Side-chain replacements in a minibinder for a tRNA adenosine deaminase

The target is the tRNA-specific adenosine deaminase of Candidatus Hamiltonella defensa, an enzyme that converts adenosine to inosine in tRNA. The site centers on a helix near its N terminus, which carries both charged and aromatic side chains, and on a neighboring strand.

Target sequence: MNIKTLPAPDSELDHHYWMRHALSLAEQAQASGEVPIGAVVVVNNQSIGEGWNQSVMCHDPTAHAEIIALRQAGRHQKNYRLVNATLYVTLEPCMMCVGAIMHSRIRGLVYGAPDPKKGGVAFLTRMMNIQVKRIDIKTDVLSQTCSRMLVDFFQQRRREQKAQVLKK

Starting minibinder, 65 residues: MSKLERLLAEKARELGFSEEEAEEIAREMAKRKPISMSDEEQADYVGKQDSREFFRAWLERRRAQ

Here is the predicted structure of the unmutated complex.
Amino acid sequence: MNIKTLPAPDSELDHHYWMRHALSLAEQAQASGEVPIGAVVVVNNQSIGEGWNQSVMCHDPTAHAEIIALRQAGRHQKNYRLVNATLYVTLEPCMMCVGAIMHSRIRGLVYGAPDPKKGGVAFLTRMMNIQVKRIDIKTDVLSQTCSRMLVDFFQQRRREQKAQVLKK
Amino acid sequence: MSKLERLLAEKARELGFSEEEAEEIAREMAKRKPISMSDEEQADYVGKQDSREFFRAWLERRRAQ
Repeated sequence: MNIKTLPAPDSELDHHYWMRHALSLAEQAQASGEVPIGAVVVVNNQSIGEGWNQSVMCHDPTAHAEIIALRQAGRHQKNYRLVNATLYVTLEPCMMCVGAIMHSRIRGLVYGAPDPKKGGVAFLTRMMNIQVKRIDIKTDVLSQTCSRMLVDFFQQRRREQKAQVLKK
Repeated sequence: MSKLERLLAEKARELGFSEEEAEEIAREMAKRKPISMSDEEQADYVGKQDSREFFRAWLERRRAQ
């Protein structure tokens, strides 16, 4: 079977479902005052690791949704090599997370919204021309929904910062 | 039909799908097994309004095959 240009309809359903789940995790980050990014690691229609951004509450610059999801998946599998897994994340992973993703040896990466400022996938593929080629990468899954959540979060933060300045 | 499938079909009908379409959506969606979501939570997130156009296109592609 050599269908390489269009995804099978059932693979699109998987992408929609799991990105919606990652968005629900992003809502938990948002409710905690964190940047609303969520991630899930999936094997054989089962999530094995879930995470949402916790950098502020954990005082940990590495506590990104992807890192948390990958750590949980590794514990679940009792193996840091997550072969045949797919990571779904609501925002293009940064360079740190792309590095962790590559170390995990997962088969697939699916992300919702591009991150033109901090995204690592485009940077590594274009500037470094390395090995992201061993990972099946899909983007733009629920991208408008993923982007809207981020825009709404930063707009609310800006309003709060203006209100604080005006009270002075 | 499982509890999850019934909830998913209900949400698909609320999105405007026919009974037959809603059952097909529900049957396929129920194959996924998240760690931290109840059946009700899964149905609520799957039934979001912006999913309607996705499911309509998905059903059309399945019928074309």

All structures and binding changes here are computational predictions, not observations. Each candidate makes one replacement in the running best, which is initially the starting design. Target residues are always marked as the target's, and all others belong to the binder.

The first candidate is R32K, and predicted binding goes up. The arginine, in a binder loop, lies against target L13, Y17 and W18 and forms a salt bridge with target D14. Lysine keeps the bridge and both aromatic neighbors, leaves target L13 and adds a hydrogen bond to target N45. Its smaller charged tip may fit better, although P34 and Y45 lose some contacts. R32K is carried forward.

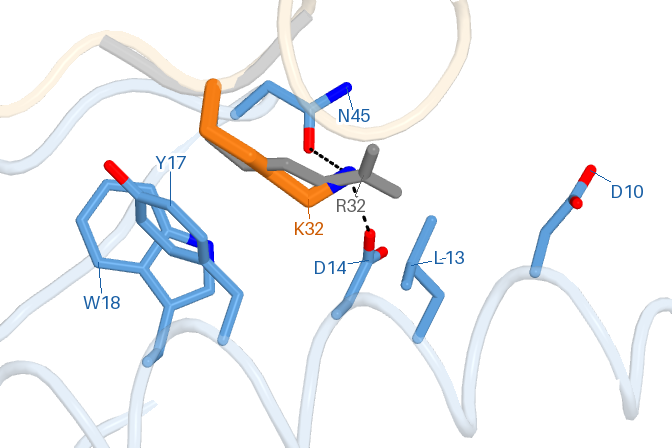
R32K beside target D14, Y17, W18 and N45, with the old side chain gray, the new one orange and target residues blue. Throughout, dashed lines are the polar contacts of just the one model drawn; the text follows the consensus of the predictions, so the two can differ.

The predicted effect of K32T on binding is strongly detrimental. The model cannot place this variant reliably, so its contacts are unknown. Threonine is short and neutral, and presumably cannot stand in for lysine opposite target D14.

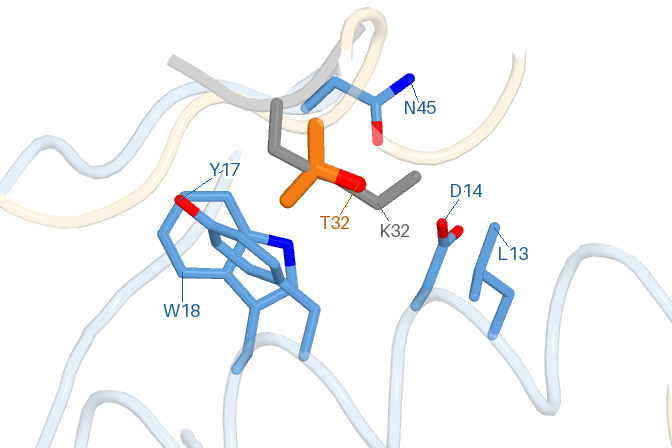
K32T with target D14, Y17, W18 and N45.

Versus the running best, the D50Q variant is predicted to be the weaker binder. In binder helix 4, the aspartate makes a salt bridge with target R20 and a hydrogen bond to target T145. Glutamine merely rests against that arginine, and K48 and S51 each lose a contact, suggesting that the negative charge helps organize this patch.

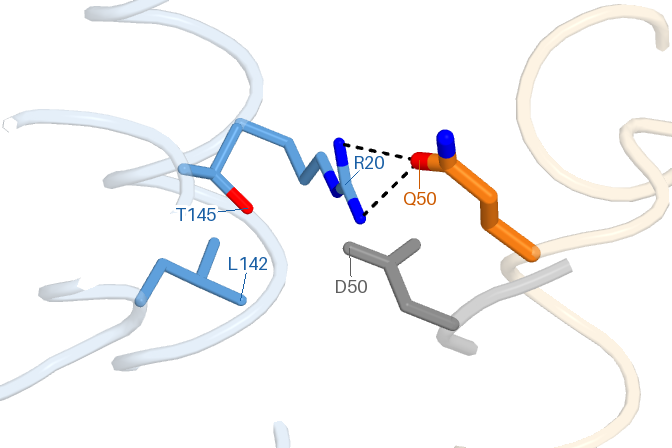
D50Q with target R20, L142 and T145.

With F54Y, the modelled interaction suffers. This helix 4 phenylalanine fits against target E12, L13 and H16, whereas tyrosine retains only the histidine. The added hydroxyl may be hard to accommodate. Elsewhere, E28 comes near the like charge of target D14.

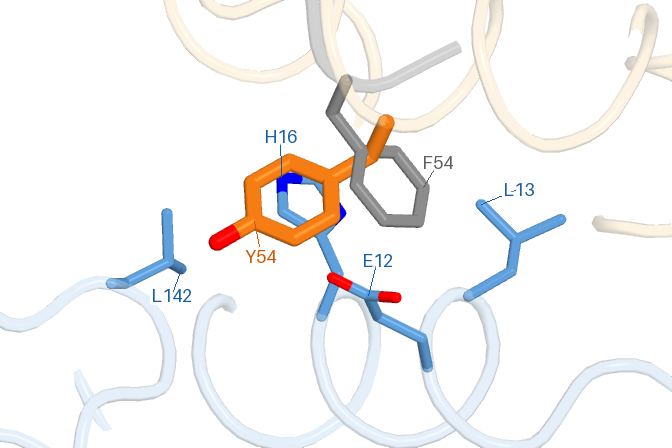
F54Y with target E12, L13 and H16.

The computed grip of the R61Y variant loosens. In helix 4, a salt bridge to target E12 gives way to ring contacts with target P7, A8 and P9, while P34, F54 and W58 gain contacts too. The charge pair seems to be worth more than all these additions.

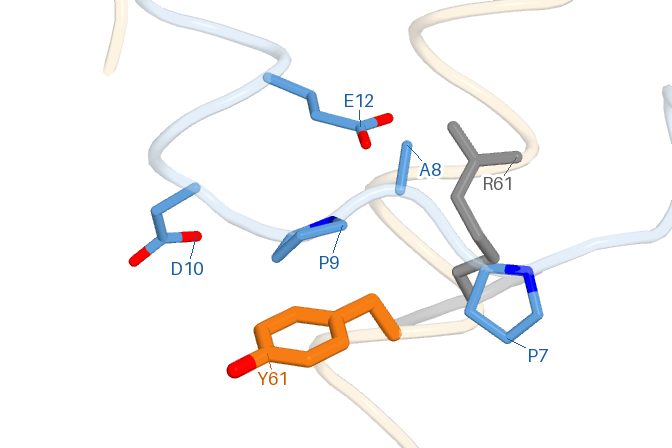
R61Y with target P7, A8, P9 and E12.

The K32Q variant is predicted to bind far less tightly than the running best. No dependable structure emerges. Glutamine is longer than threonine and can donate hydrogen bonds, so the likely shared deficit is the missing positive charge beside target D14.

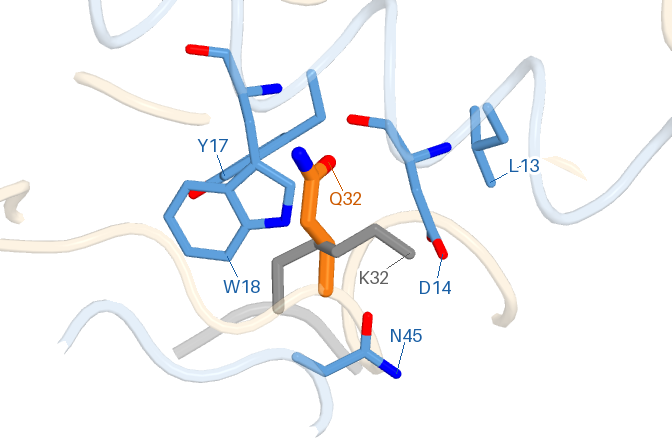
K32Q with target D14, Y17, W18 and N45.

Next comes I35L, and predicted binding rises. This loop residue lies along the target strand, where isoleucine touches target S47, I48, G49 and E50. Leucine touches only target S47 and E50, but keeps a backbone hydrogen bond to the former and adds one to the latter. S51 also gains a hydrogen bond to target R20. Moving the side-chain branch away from the backbone may let the loop settle better. I35L joins R32K in the running best.

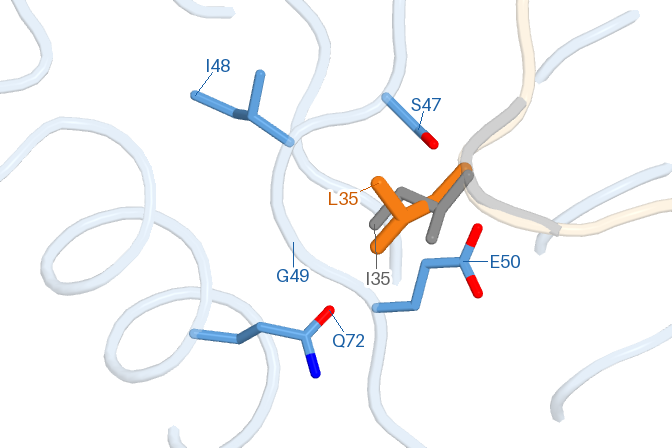
I35L with target S47, I48, G49 and E50.

On this new background, D50Q has a strongly detrimental effect on computed binding. The links to target R20 and T145 disappear again, and glutamine now only grazes the arginine. K48 also sits near target R20, a possible repulsion with no aspartate to offset it.

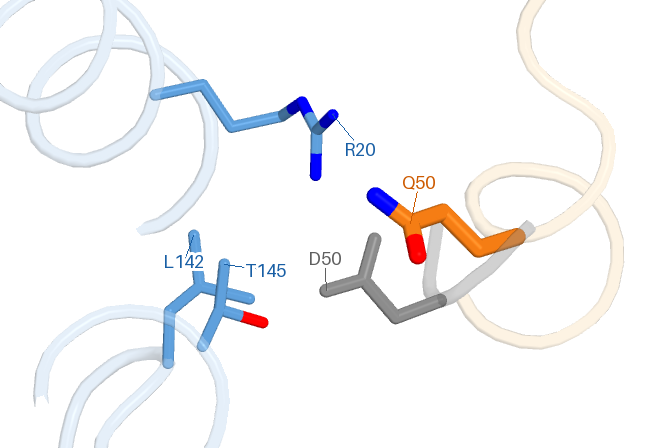
D50Q with target R20, L142 and T145.

Compared with the running best, F55W is expected to be a much weaker binder. Both rings, in helix 4, contact target L13. With tryptophan, M29 loses its hold on that leucine, while L35 and Y45 gain contacts. Crowding is possible, but these shifts do not explain so large a drop.

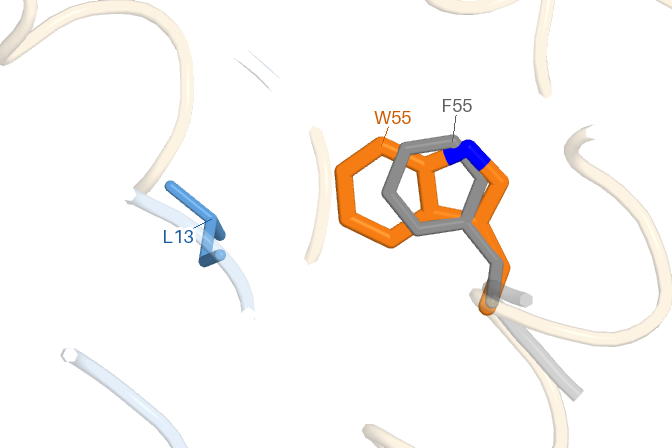
F55W with target L13.

With D50T, the predicted interaction suffers badly. The variant's placement is too uncertain to read contacts from. Like glutamine, threonine lacks the charge that pairs with target R20, which suggests that polarity alone is insufficient here.

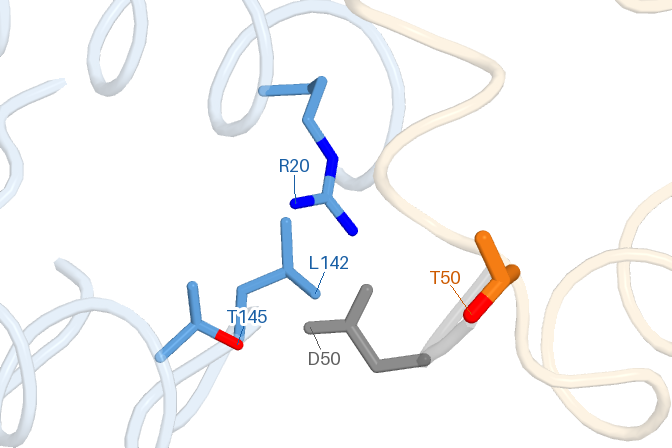
D50T with target R20, L142 and T145.

K32Q returns, now alongside L35, and the modelled grip loosens sharply. Once more there is no trustworthy arrangement of the complex. The leucine apparently cannot make up for removing the salt bridge to target D14.

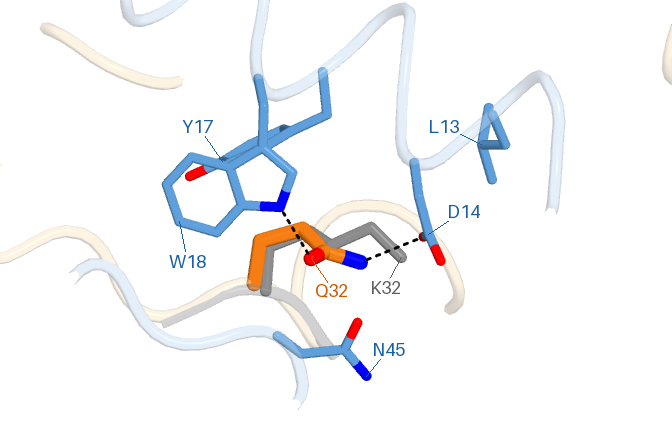
K32Q with target D14, Y17, W18 and N45.

The P34L complex is computed to hold together far less tightly than the running best. The loop proline rests on target W18, and the leucine variant cannot be positioned with confidence. Proline restricts backbone rotation, so it may hold this loop in a shape that suits the target.

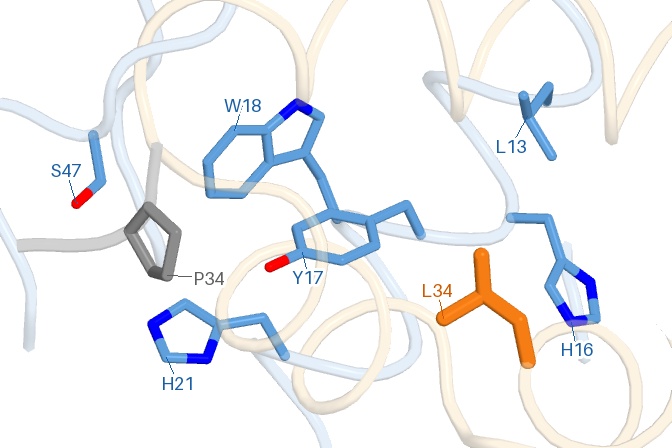
P34L with target Y17, W18, H21 and S47.

For S51T, predicted binding goes down. The helix 4 serine hydrogen-bonds to target H16 and R20. Threonine touches the histidine but makes neither bond, and D50 loses its bond to target T145. The extra methyl group probably keeps the hydroxyl from lining up.

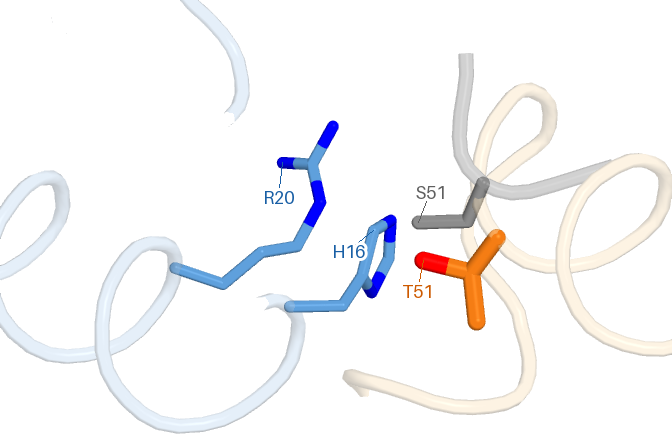
S51T with target H16 and R20.

The effect of K32V on modelled binding is severely detrimental. Valine touches target L13 and D14 and makes a backbone hydrogen bond to target N45, but the salt bridge and the contacts with target Y17 and W18 are gone. K33 also loses its backbone pairing with target N45. Every variant tried at position 32 points toward a need for a long, positive side chain.

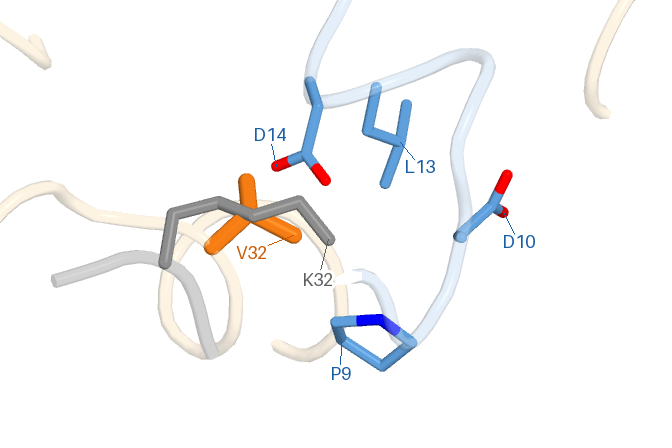
K32V with target P9, D10, L13 and D14.

Against the running best, E28D is predicted to be by far the weaker binder. Shortening this helix 2 side chain keeps its contact with target L13 and removes a close approach to the negative target D10, which ought to help. R62 loses touch with target P9, but the contacts do not account for the result.

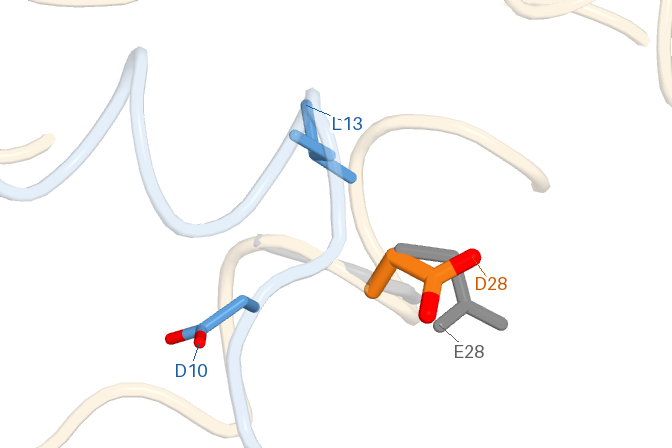
E28D with target D10 and L13.

With M37E, the computed interaction suffers greatly. The loop methionine leans on target H21, and the glutamate variant yields no reliable model. Putting a charge in place of a flexible, nonpolar chain may cost too much where water must be shed.

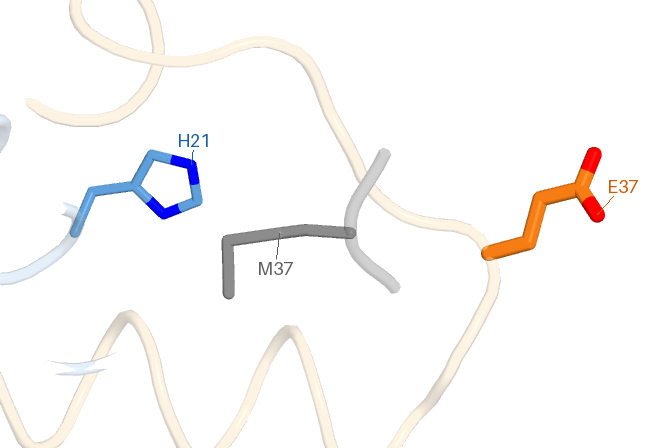
M37E with target H21.

The predicted grip of the Y45F variant tightens. In helix 3, either ring lies against target Y17, R20 and H21. Phenylalanine gives up hydrogen bonds to target H21 and S24 and gains a backbone hydrogen bond to target R20. S36 gains a bond to target E50 and V46 meets target Y17, while K48, D50 and S51 each lose a contact. Better seating of the ring may outweigh the lost polar bonds. Y45F is kept.

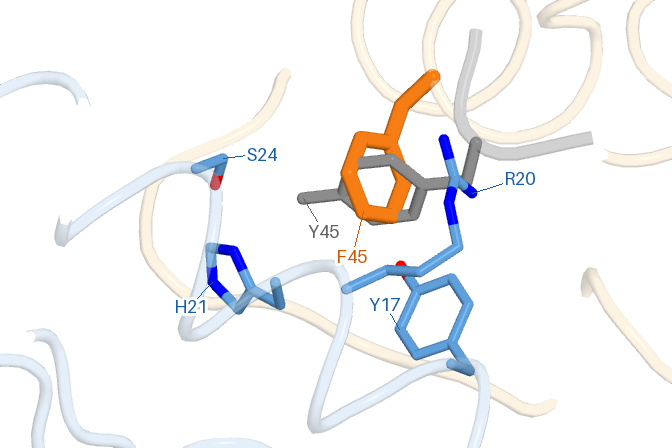
Y45F with target Y17, R20, H21 and S24.

The best design overall combines R32K, I35L and Y45F. It is predicted to bind far better than the start, and its interface is modelled with confidence.

Final sequence: MSKLERLLAEKARELGFSEEEAEEIAREMAKKKPLSMSDEEQADFVGKQDSREFFRAWLERRRAQ

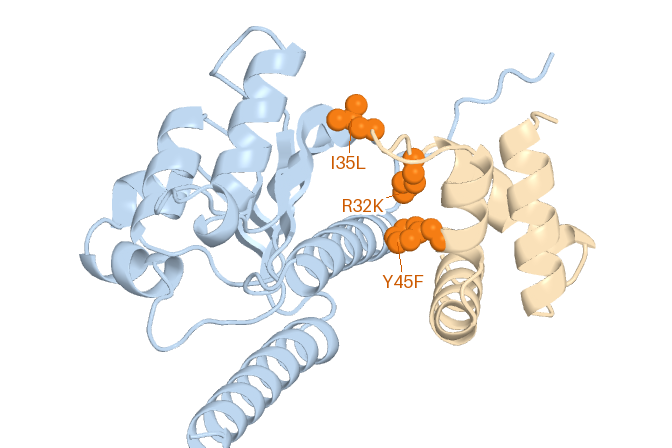
The final complex, with the target pale blue, the binder pale orange and the side chains changed by R32K, I35L and Y45F as orange spheres.

The predictions favor a binder that covers target L13, Y17, W18 and H21 with largely nonpolar groups, including M29, P34, M37 and phenylalanines at 45, 54 and 55. Along the target strand they favor backbone hydrogen bonds from K33 and position 35, where leucine is preferred to isoleucine. They also favor matched charges: lysine at 32 facing target D14, and arginine at 61 facing target E12. Aspartate at 50 and serine at 51 beat the alternatives tried near target R20, although neither is among the final model's main contacts.

The changes to avoid, by these predictions, are neutral side chains at 32, 50 or 61, added bulk at 51, 54 or 55, leucine in place of P34, an acid at 37 and a shorter acid at 28.